# Designing an antibody Fv against a lipoyl-binding domain-containing protein

The target was a lipoyl-binding domain-containing protein from Actinomycetes.

Target sequence: MVEVLFPMMTGDPQDQGVLTLWLVPDGDAVRPYQVLAEVTIDKFDAEINAPAAGVLTWHVQEGDEVAQGAVIATIA

Starting Fv, with heavy (H:) and light (L:) chains each numbered sequentially: VH: DVQLKQSGPGLVQPSQSLSITCTVSGFSLTKRAIHWVRQSPGKGLEWLGVILGAGEPDYNAAFISRLTISKDNSKSQVFFKMNSLQANDTGIYYCGRQDLDIPIAYWGQGTSVTVSS VL: DIQMTQTTSSLSASLGDRVTISCRASQDIDGGVNWYQQKPDGTVKLLIYYTDNLYSGVPSRFSGSGSGTDYSLTISNLEQEDIATYFCQQDYSTTLTFGGGTKLEIK

A model of the two together, with the target as the first chain:
């Protein structure tokens, strides 16, 4: 099982971001580096990539506020 | 109109460094991963590494000790730097964009690299 | 690392032929294979991804198949423009690896 983390995008680890969009449905198979989600924090936008192949399980929903470094999904 | 344009060829002497810039257009580097692949006469195609939309690189373990991939999102540039080149590093080096759930669909034109012996 | 083997390094066929190029993985990769075409001028194009999905703009005479460790690219009705080298590639593991390539020539 591999954890997918909200990336460290700002110099302050206390800053929270938002998961704005899931691009892969909960429970779908993913491949390494596949784009999974869009996130935003302050003025930064980024897409989150799969760190491994496997079945994706969401831990957060679209619109949720998420701390940098927090688990947003797992891949098993 | 996705394009990846690579800097010109690097003439490299043994033990020196190779630097290539991949300049992209038609998309934002925060939205797509950029891979690096080389082709050599003896080894064919080899995946070297990737830089992800969020800025994290991942490397082929065989190259991790001498390879750095970085980027400047505001300039739409990805930087490839490999140290300690030897003759068997001679080949053509490509940057390539991975799309969503599709692997590397857009490739740069390639950078021919010769390491003189 | 997962080794991808294309035992046929070159292949010669006639226009209109049906050609199959094989690729074997050193372990089960659960369909995580992609196919690329490299033209003689060095340009590389994606043909097929995840075993059998045809990439946009690729002619329908290209198809992919396989499972487990054994995968194939098929070109039906071979055309002159299909002169190229064909590579399989796995994305089952994070260290992506390519097959050695199969050079296709028209006789």
């Amino acid at each position: 099982m591999v954890e997918v983390l909200f990336p460290m995008m700002t110099g302050d680890p206390q800053d929270q971001g938002v998961l704005t969009l899931w691009l892969v449905p909960d429970g779908d198979a993913v491949r390494p580096y596949q784009v999974l989600a869009e996130v935003t924090i302050d003025k930064f936008d980024a897409e989150i990539n799969a760190p491994a192949a496997g079945v994706l399980t969401w831990h957060v929903q679209e619109g949720d506020e998420v701390a940098q470094g927090a688990v947003i999904a797992t891949i098993a | 109109d996705v394009q990846l344009k690579q800097s010109g060829p690097g003439l490299v002497q043994p033990s020196q460094s190779l630097s290539i810039t991949c300049t992209v257009s038609g998309f934002s580097l925060t939205k797509r991963a950029i891979h690096w692949v080389r082709q050599s006469p003896g080894k064919g195609l080899e995946w070297l590494g990737v830089i992800l939309g969020a800025g994290e690189p991942d490397y082929n373990a065989a190259f991790i000790s001498r390879l750095t991939i970085s980027k400047d999102n505001s300039k739409s540039q990805v930087f490839f730097k490999m140290n300690s080149l030897q003759a068997n590093d001679t080949g053509i080096y490509y940057c390539g964009r991975q799309d969503l759930d599709i692997p590397i669909a857009y490739w740069g034109q390639g950078t021919s690299v010769t390491v003189s012996s | 690392d997962i080794q991808m083997t294309q035992t046929t390094s070159s292949l010669s066929a006639s226009l209109g032929d049906r050609v199959t190029i094989s690729c074997r993985a050193s372990q089960d990769i659960d369909g995580g294979v992609n196919w690329y075409q490299q033209k003689p001028d060095g340009t590389v194009k994606l043909l097929i991804y995840y075993t059998d999905n045809l990439y946009s703009g690729v002619p329908s005479r290209f198809s992919g198949s396989g499972s487990g460790t054994d995968y194939s690219l098929t070109i039906s009705n071979l055309e002159q423009e299909d002169i190229a080298t064909y590579f399989c590639q796995q994305d089952y593991s994070t260290t992506l690896t390519f097959g050695g390539g199969t050079k296709l020539e028209i006789k």

All structures and binding effects here were predicted from computer models, not measured.

## L:N34D

The first mutant replaced an amide in CDR-L1 with an acid. The starting design, which served as the reference, had no reliably modelled binding pose, so L:N34 had no known partners. Predicted binding stayed about the same. The pose remained uncertain with aspartate, and the change was dropped.

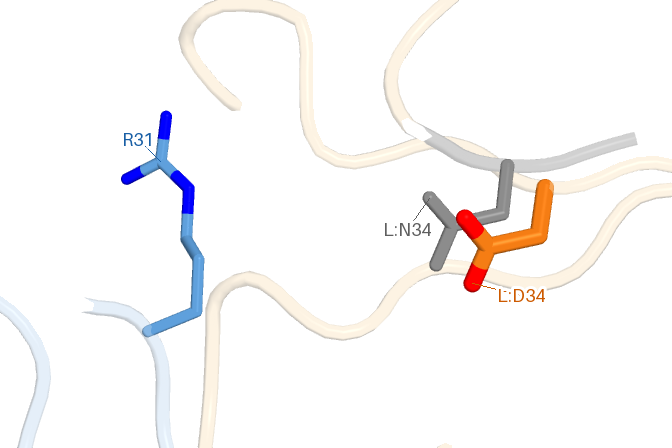
L:N34D near target R31, with the old side chain in gray, the new one in orange and target residues in blue. In every panel, a dashed line is a polar contact in that particular model; the text counts only contacts that most of the models share.

## L:S93H

In CDR-L3, a small serine with no established contacts became a bulkier histidine. This mutant scored level with the reference. The imidazole ring brought no dependable pose, and serine stayed.

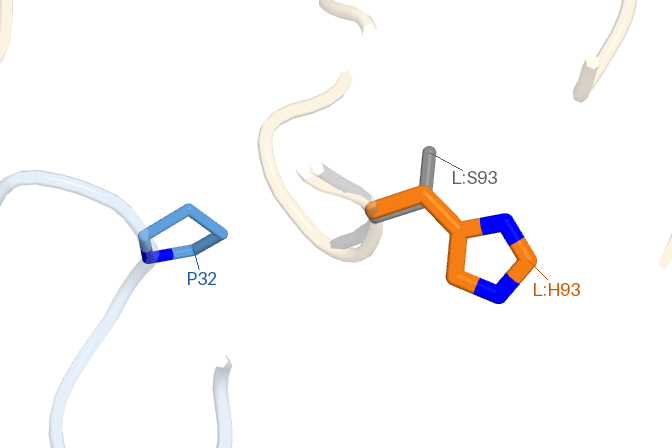
L:S93H shown with target P32.

## H:H35Y

Tyrosine replaced a CDR-H1 histidine whose partners were likewise unresolved. The result was a predicted loss, and the change was discarded. The larger ring may have been hard to accommodate, but without a trustworthy pose no contact could explain the result.

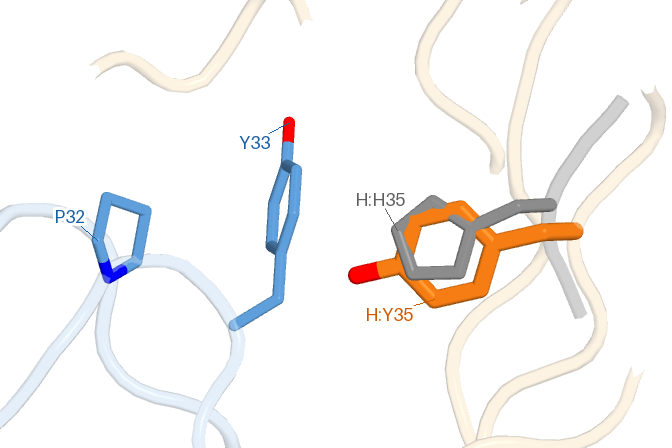
H:H35Y shown with target P32 and Y33.

## H:Q98L

This change exchanged a polar CDR-H3 glutamine, with no assignable contacts, for hydrophobic leucine. It was expected neither to help nor to hurt. The Fv still had no settled placement on the target, and glutamine was retained.

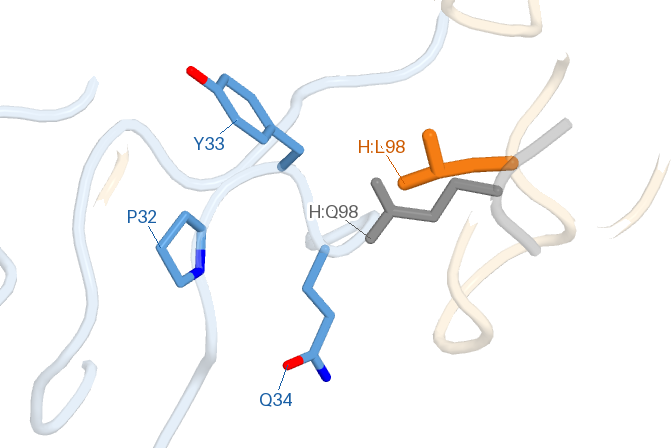
H:Q98L shown with target P32, Y33 and Q34.

## H:G53A

Alanine added a methyl group at a CDR-H2 glycine that had no defined partners. The modelled interaction was essentially unchanged. Because the pose was still unreliable, the mutant said little about the room available at this position, and it was set aside.

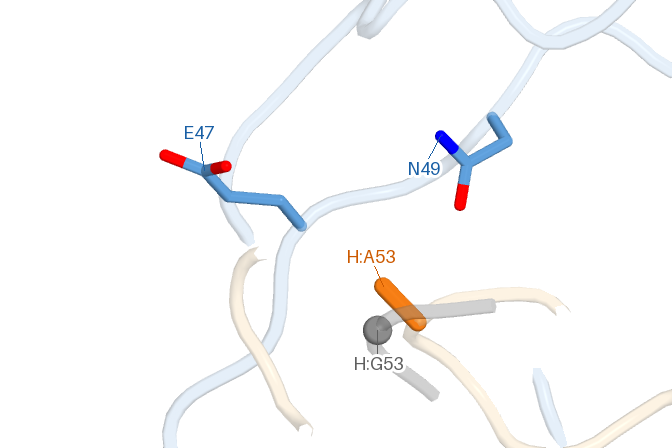
H:G53A shown with target E47 and N49.

## H:L52A

The neighbouring leucine, also without established contacts, was trimmed to alanine. Predicted binding hardly moved. Removing hydrophobic bulk did not resolve the pose, so the starting design remained the reference.

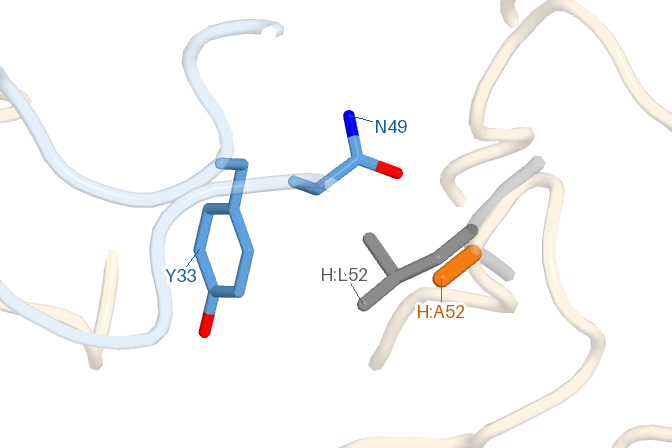
H:L52A shown with target Y33 and N49.

## H:K31F

In CDR-H1, a flexible, positively charged lysine with no dependable contacts gave way to phenylalanine. The mutant scored above the reference and took its place.

The Fv now adopted a credible pose, with H:F31 lying against target E38, D45, A46 and E47. Three of these strand residues are acidic, which might seem to call for lysine. However, a flat ring can rest on backbone, on an alanine methyl group and on the methylene groups of acidic side chains. Such packing probably gave the loop an anchor.

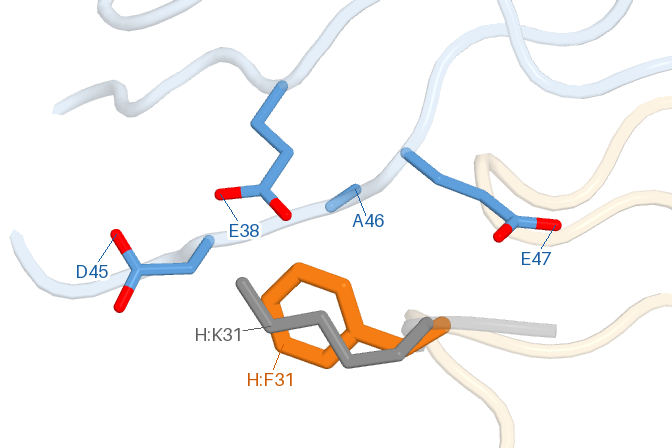
H:K31F shown with target E38, D45, A46 and E47.

## L:G32P

Proline replaced a CDR-L1 glycine that only grazed target R31. The modelled interaction got weaker, and glycine was kept. The Fv bound in a different pose, in which the proline made no consistent contact with the target. Proline restricts the backbone far more than glycine does, so it may have reshaped the loop.

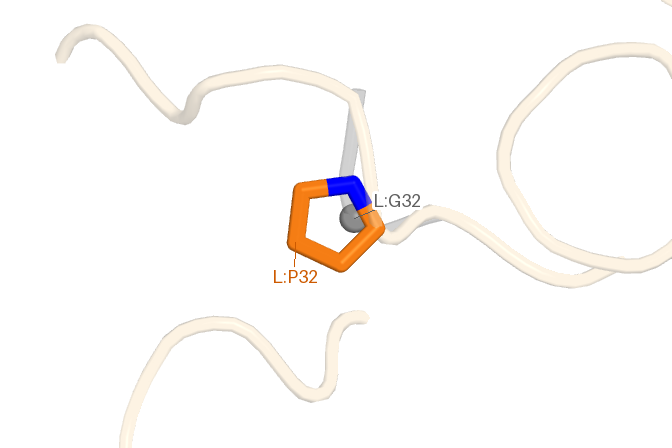
L:G32P, with the old binder laid onto the new pose and no target residue close enough to be drawn.

## H:G53L

In the reference, H:G53 now formed a hydrogen bond through its backbone to target N49. Substituting leucine produced a large predicted loss and was rejected.

The mutant no longer had a reliable pose. A branched side chain probably crowded a place where the loop had to approach the target strand closely. Alanine had made little difference here, but it was smaller and had been tested before there was a defined pose to disturb.

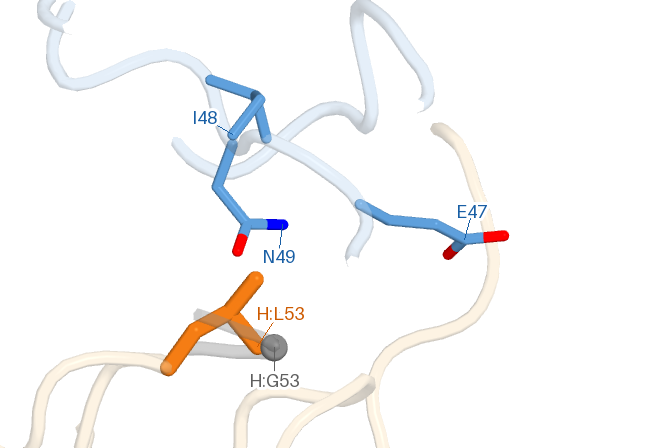
H:G53L shown with target E47, I48 and N49.

## H:L100G

H:L100, in CDR-H3, rested against target V35. Removing its side chain gave a predicted gain, and H:K31F/H:L100G became the reference.

The glycine backbone formed a hydrogen bond with the backbone of V35, while L:T94 gained packing against target Y33. Leucine against valine looks like a natural hydrophobic match, but the side chain may have held the two backbones apart. Glycine's small size and flexibility probably let them pair.

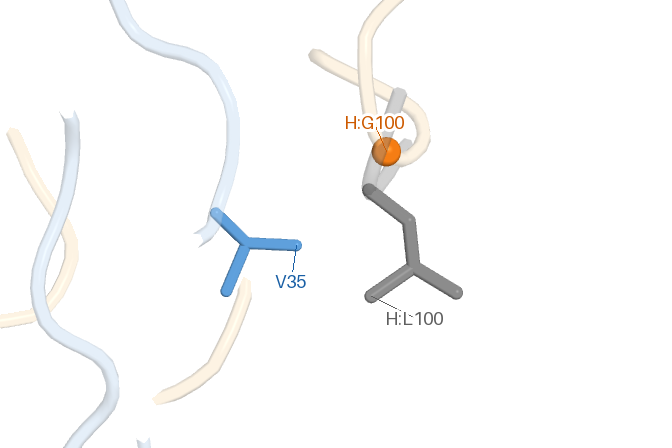
H:L100G shown with target V35.

## H:F31K

This mutant restored lysine in place of the ring that covered target E38, D45, A46 and E47. It scored below the reference, so phenylalanine stayed.

Lysine only brushed the three acidic residues, and the pose shifted. Backbone hydrogen bonds from H:A33 to target E47 and from H:G53 to target N49 disappeared, as did the packing of L:T94 on target Y33. The ring thus seemed to position the Fv for contacts well beyond its own, something an opposite charge did not achieve.

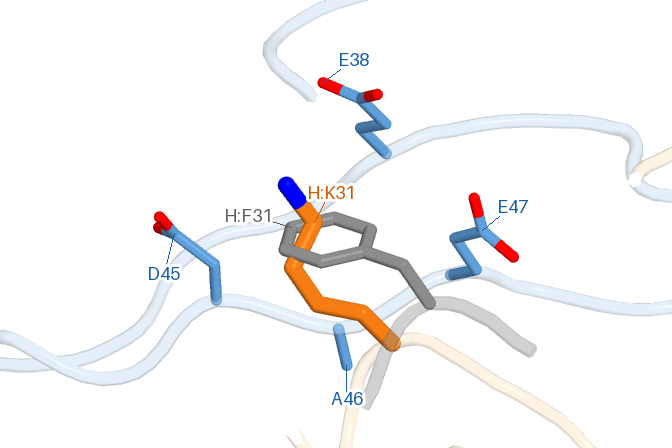
H:F31K shown with target E38, D45, A46 and E47.

## H:D58N

H:D58, in CDR-H2, both packed against target Y33 and hydrogen-bonded to it. With asparagine in its place, the modelled interaction became much stronger. The change was carried into the reference.

Asparagine made the same kinds of contact, and L:T94 actually lost its packing on Y33, so the contacts did not explain the gain. One possibility was that a neutral amide cost less to strip of water than a carboxylate. Shedding a negative charge may also have suited this acidic target.

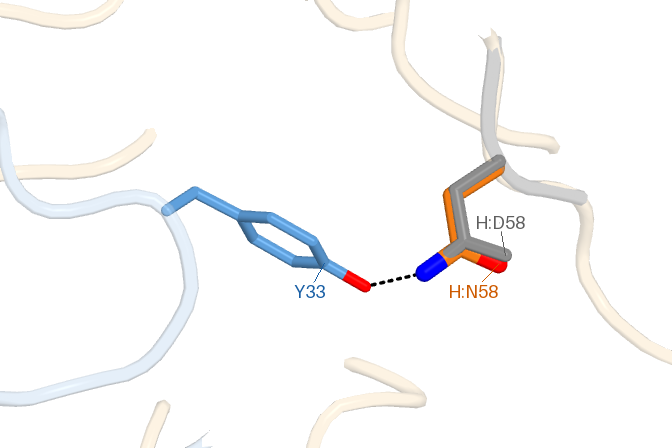
H:D58N shown with target Y33.

## L:L96W

The CDR-L3 residue L:L96 also lay against target Y33. Enlarging it to tryptophan was expected to help, and the mutant became the new reference.

Tryptophan kept the contact with Y33, although the backbone hydrogen bond from H:A33 to target E47 was lost. The broad indole ring probably offered the tyrosine a better packing surface than leucine had, enough to outweigh that loss.

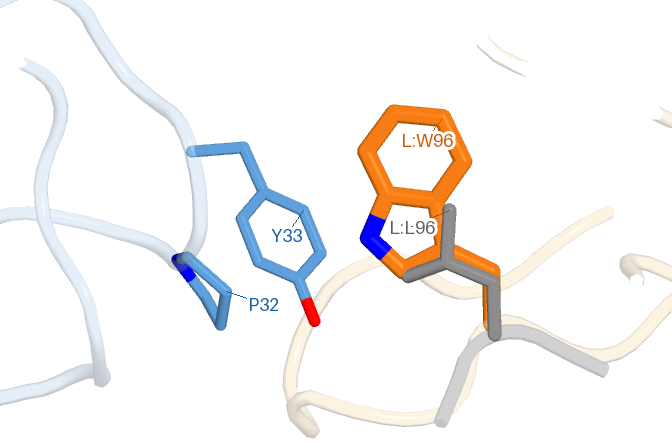
L:L96W shown with target P32 and Y33.

## H:G100L

Leucine was returned to the position where glycine paired with the backbone of target V35. The mutant scored far below the reference and was not kept.

Side-chain packing on V35 again took the place of the hydrogen bond. Glycine had now been favored in two different backgrounds, supporting the inference that close backbone approach mattered more here than hydrophobic contact.

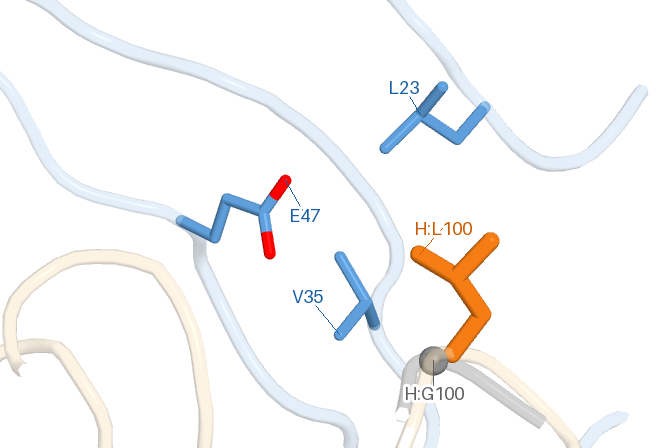
H:G100L shown with target L23, V35 and E47.

## H:F31N

Asparagine, small and polar, replaced the phenylalanine packed on target E38, D45, A46 and E47. A large predicted loss followed, leaving the reference unchanged.

Asparagine made only glancing contact with D45, A46 and E47. Elsewhere, H:R32 gained a salt bridge to target E47, and H:D101 gained a hydrogen bond to the backbone of target V35. However, H:G53 lost its bond to target N49, while H:Q98 and H:D101 lost their packing on target Y33 and Q34, respectively. As with lysine, removing the ring apparently unsettled the wider interface, and the new polar contacts did not compensate.

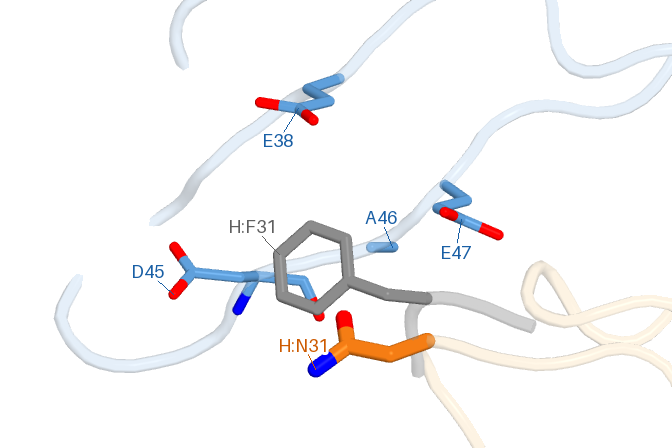
H:F31N shown with target E38, D45, A46 and E47.

## The resulting design

The best design was H:K31F/H:D58N/H:L100G/L:L96W. It scored far above the starting Fv and had a confidently modelled interface.

Final sequences: VH: DVQLKQSGPGLVQPSQSLSITCTVSGFSLTFRAIHWVRQSPGKGLEWLGVILGAGEPNYNAAFISRLTISKDNSKSQVFFKMNSLQANDTGIYYCGRQDGDIPIAYWGQGTSVTVSS VL: DIQMTQTTSSLSASLGDRVTISCRASQDIDGGVNWYQQKPDGTVKLLIYYTDNLYSGVPSRFSGSGSGTDYSLTISNLEQEDIATYFCQQDYSTTWTFGGGTKLEIK

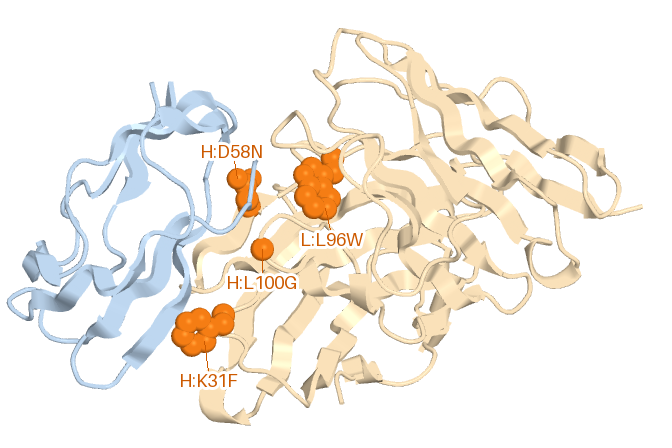
The whole final complex, with the target in pale blue, the binder in pale orange and side chains that differ from the start as orange spheres.

## What the predictions favored against this target

Target Y33 was the hub of the modelled interface. It was surrounded by H:H35, H:W47, H:V50, H:L52, H:N58, H:Q98 and L:W96, with hydrogen bonds from H:N58, H:Q98 and the backbone of L:T94. Here the predictions favored a large aromatic side chain at L:96 and a neutral amide over an acid at H:58.

The target's strand surface at E38 and D45 to E47 favored an aromatic ring at H:31, beside H:T30 and its hydrogen bonds to the backbones of D45 and E47. Glycine was favored at H:100 and H:53, where the binder's backbone bonded to target V35 and N49.

The predictions argued against leucine at either of those glycines, lysine or asparagine at H:31, proline at L:32 and, on the weaker evidence of an uncertain pose, tyrosine at H:35. Overall, they favored aromatic packing and close backbone approach over simply matching the target's acidic patch with a positive charge.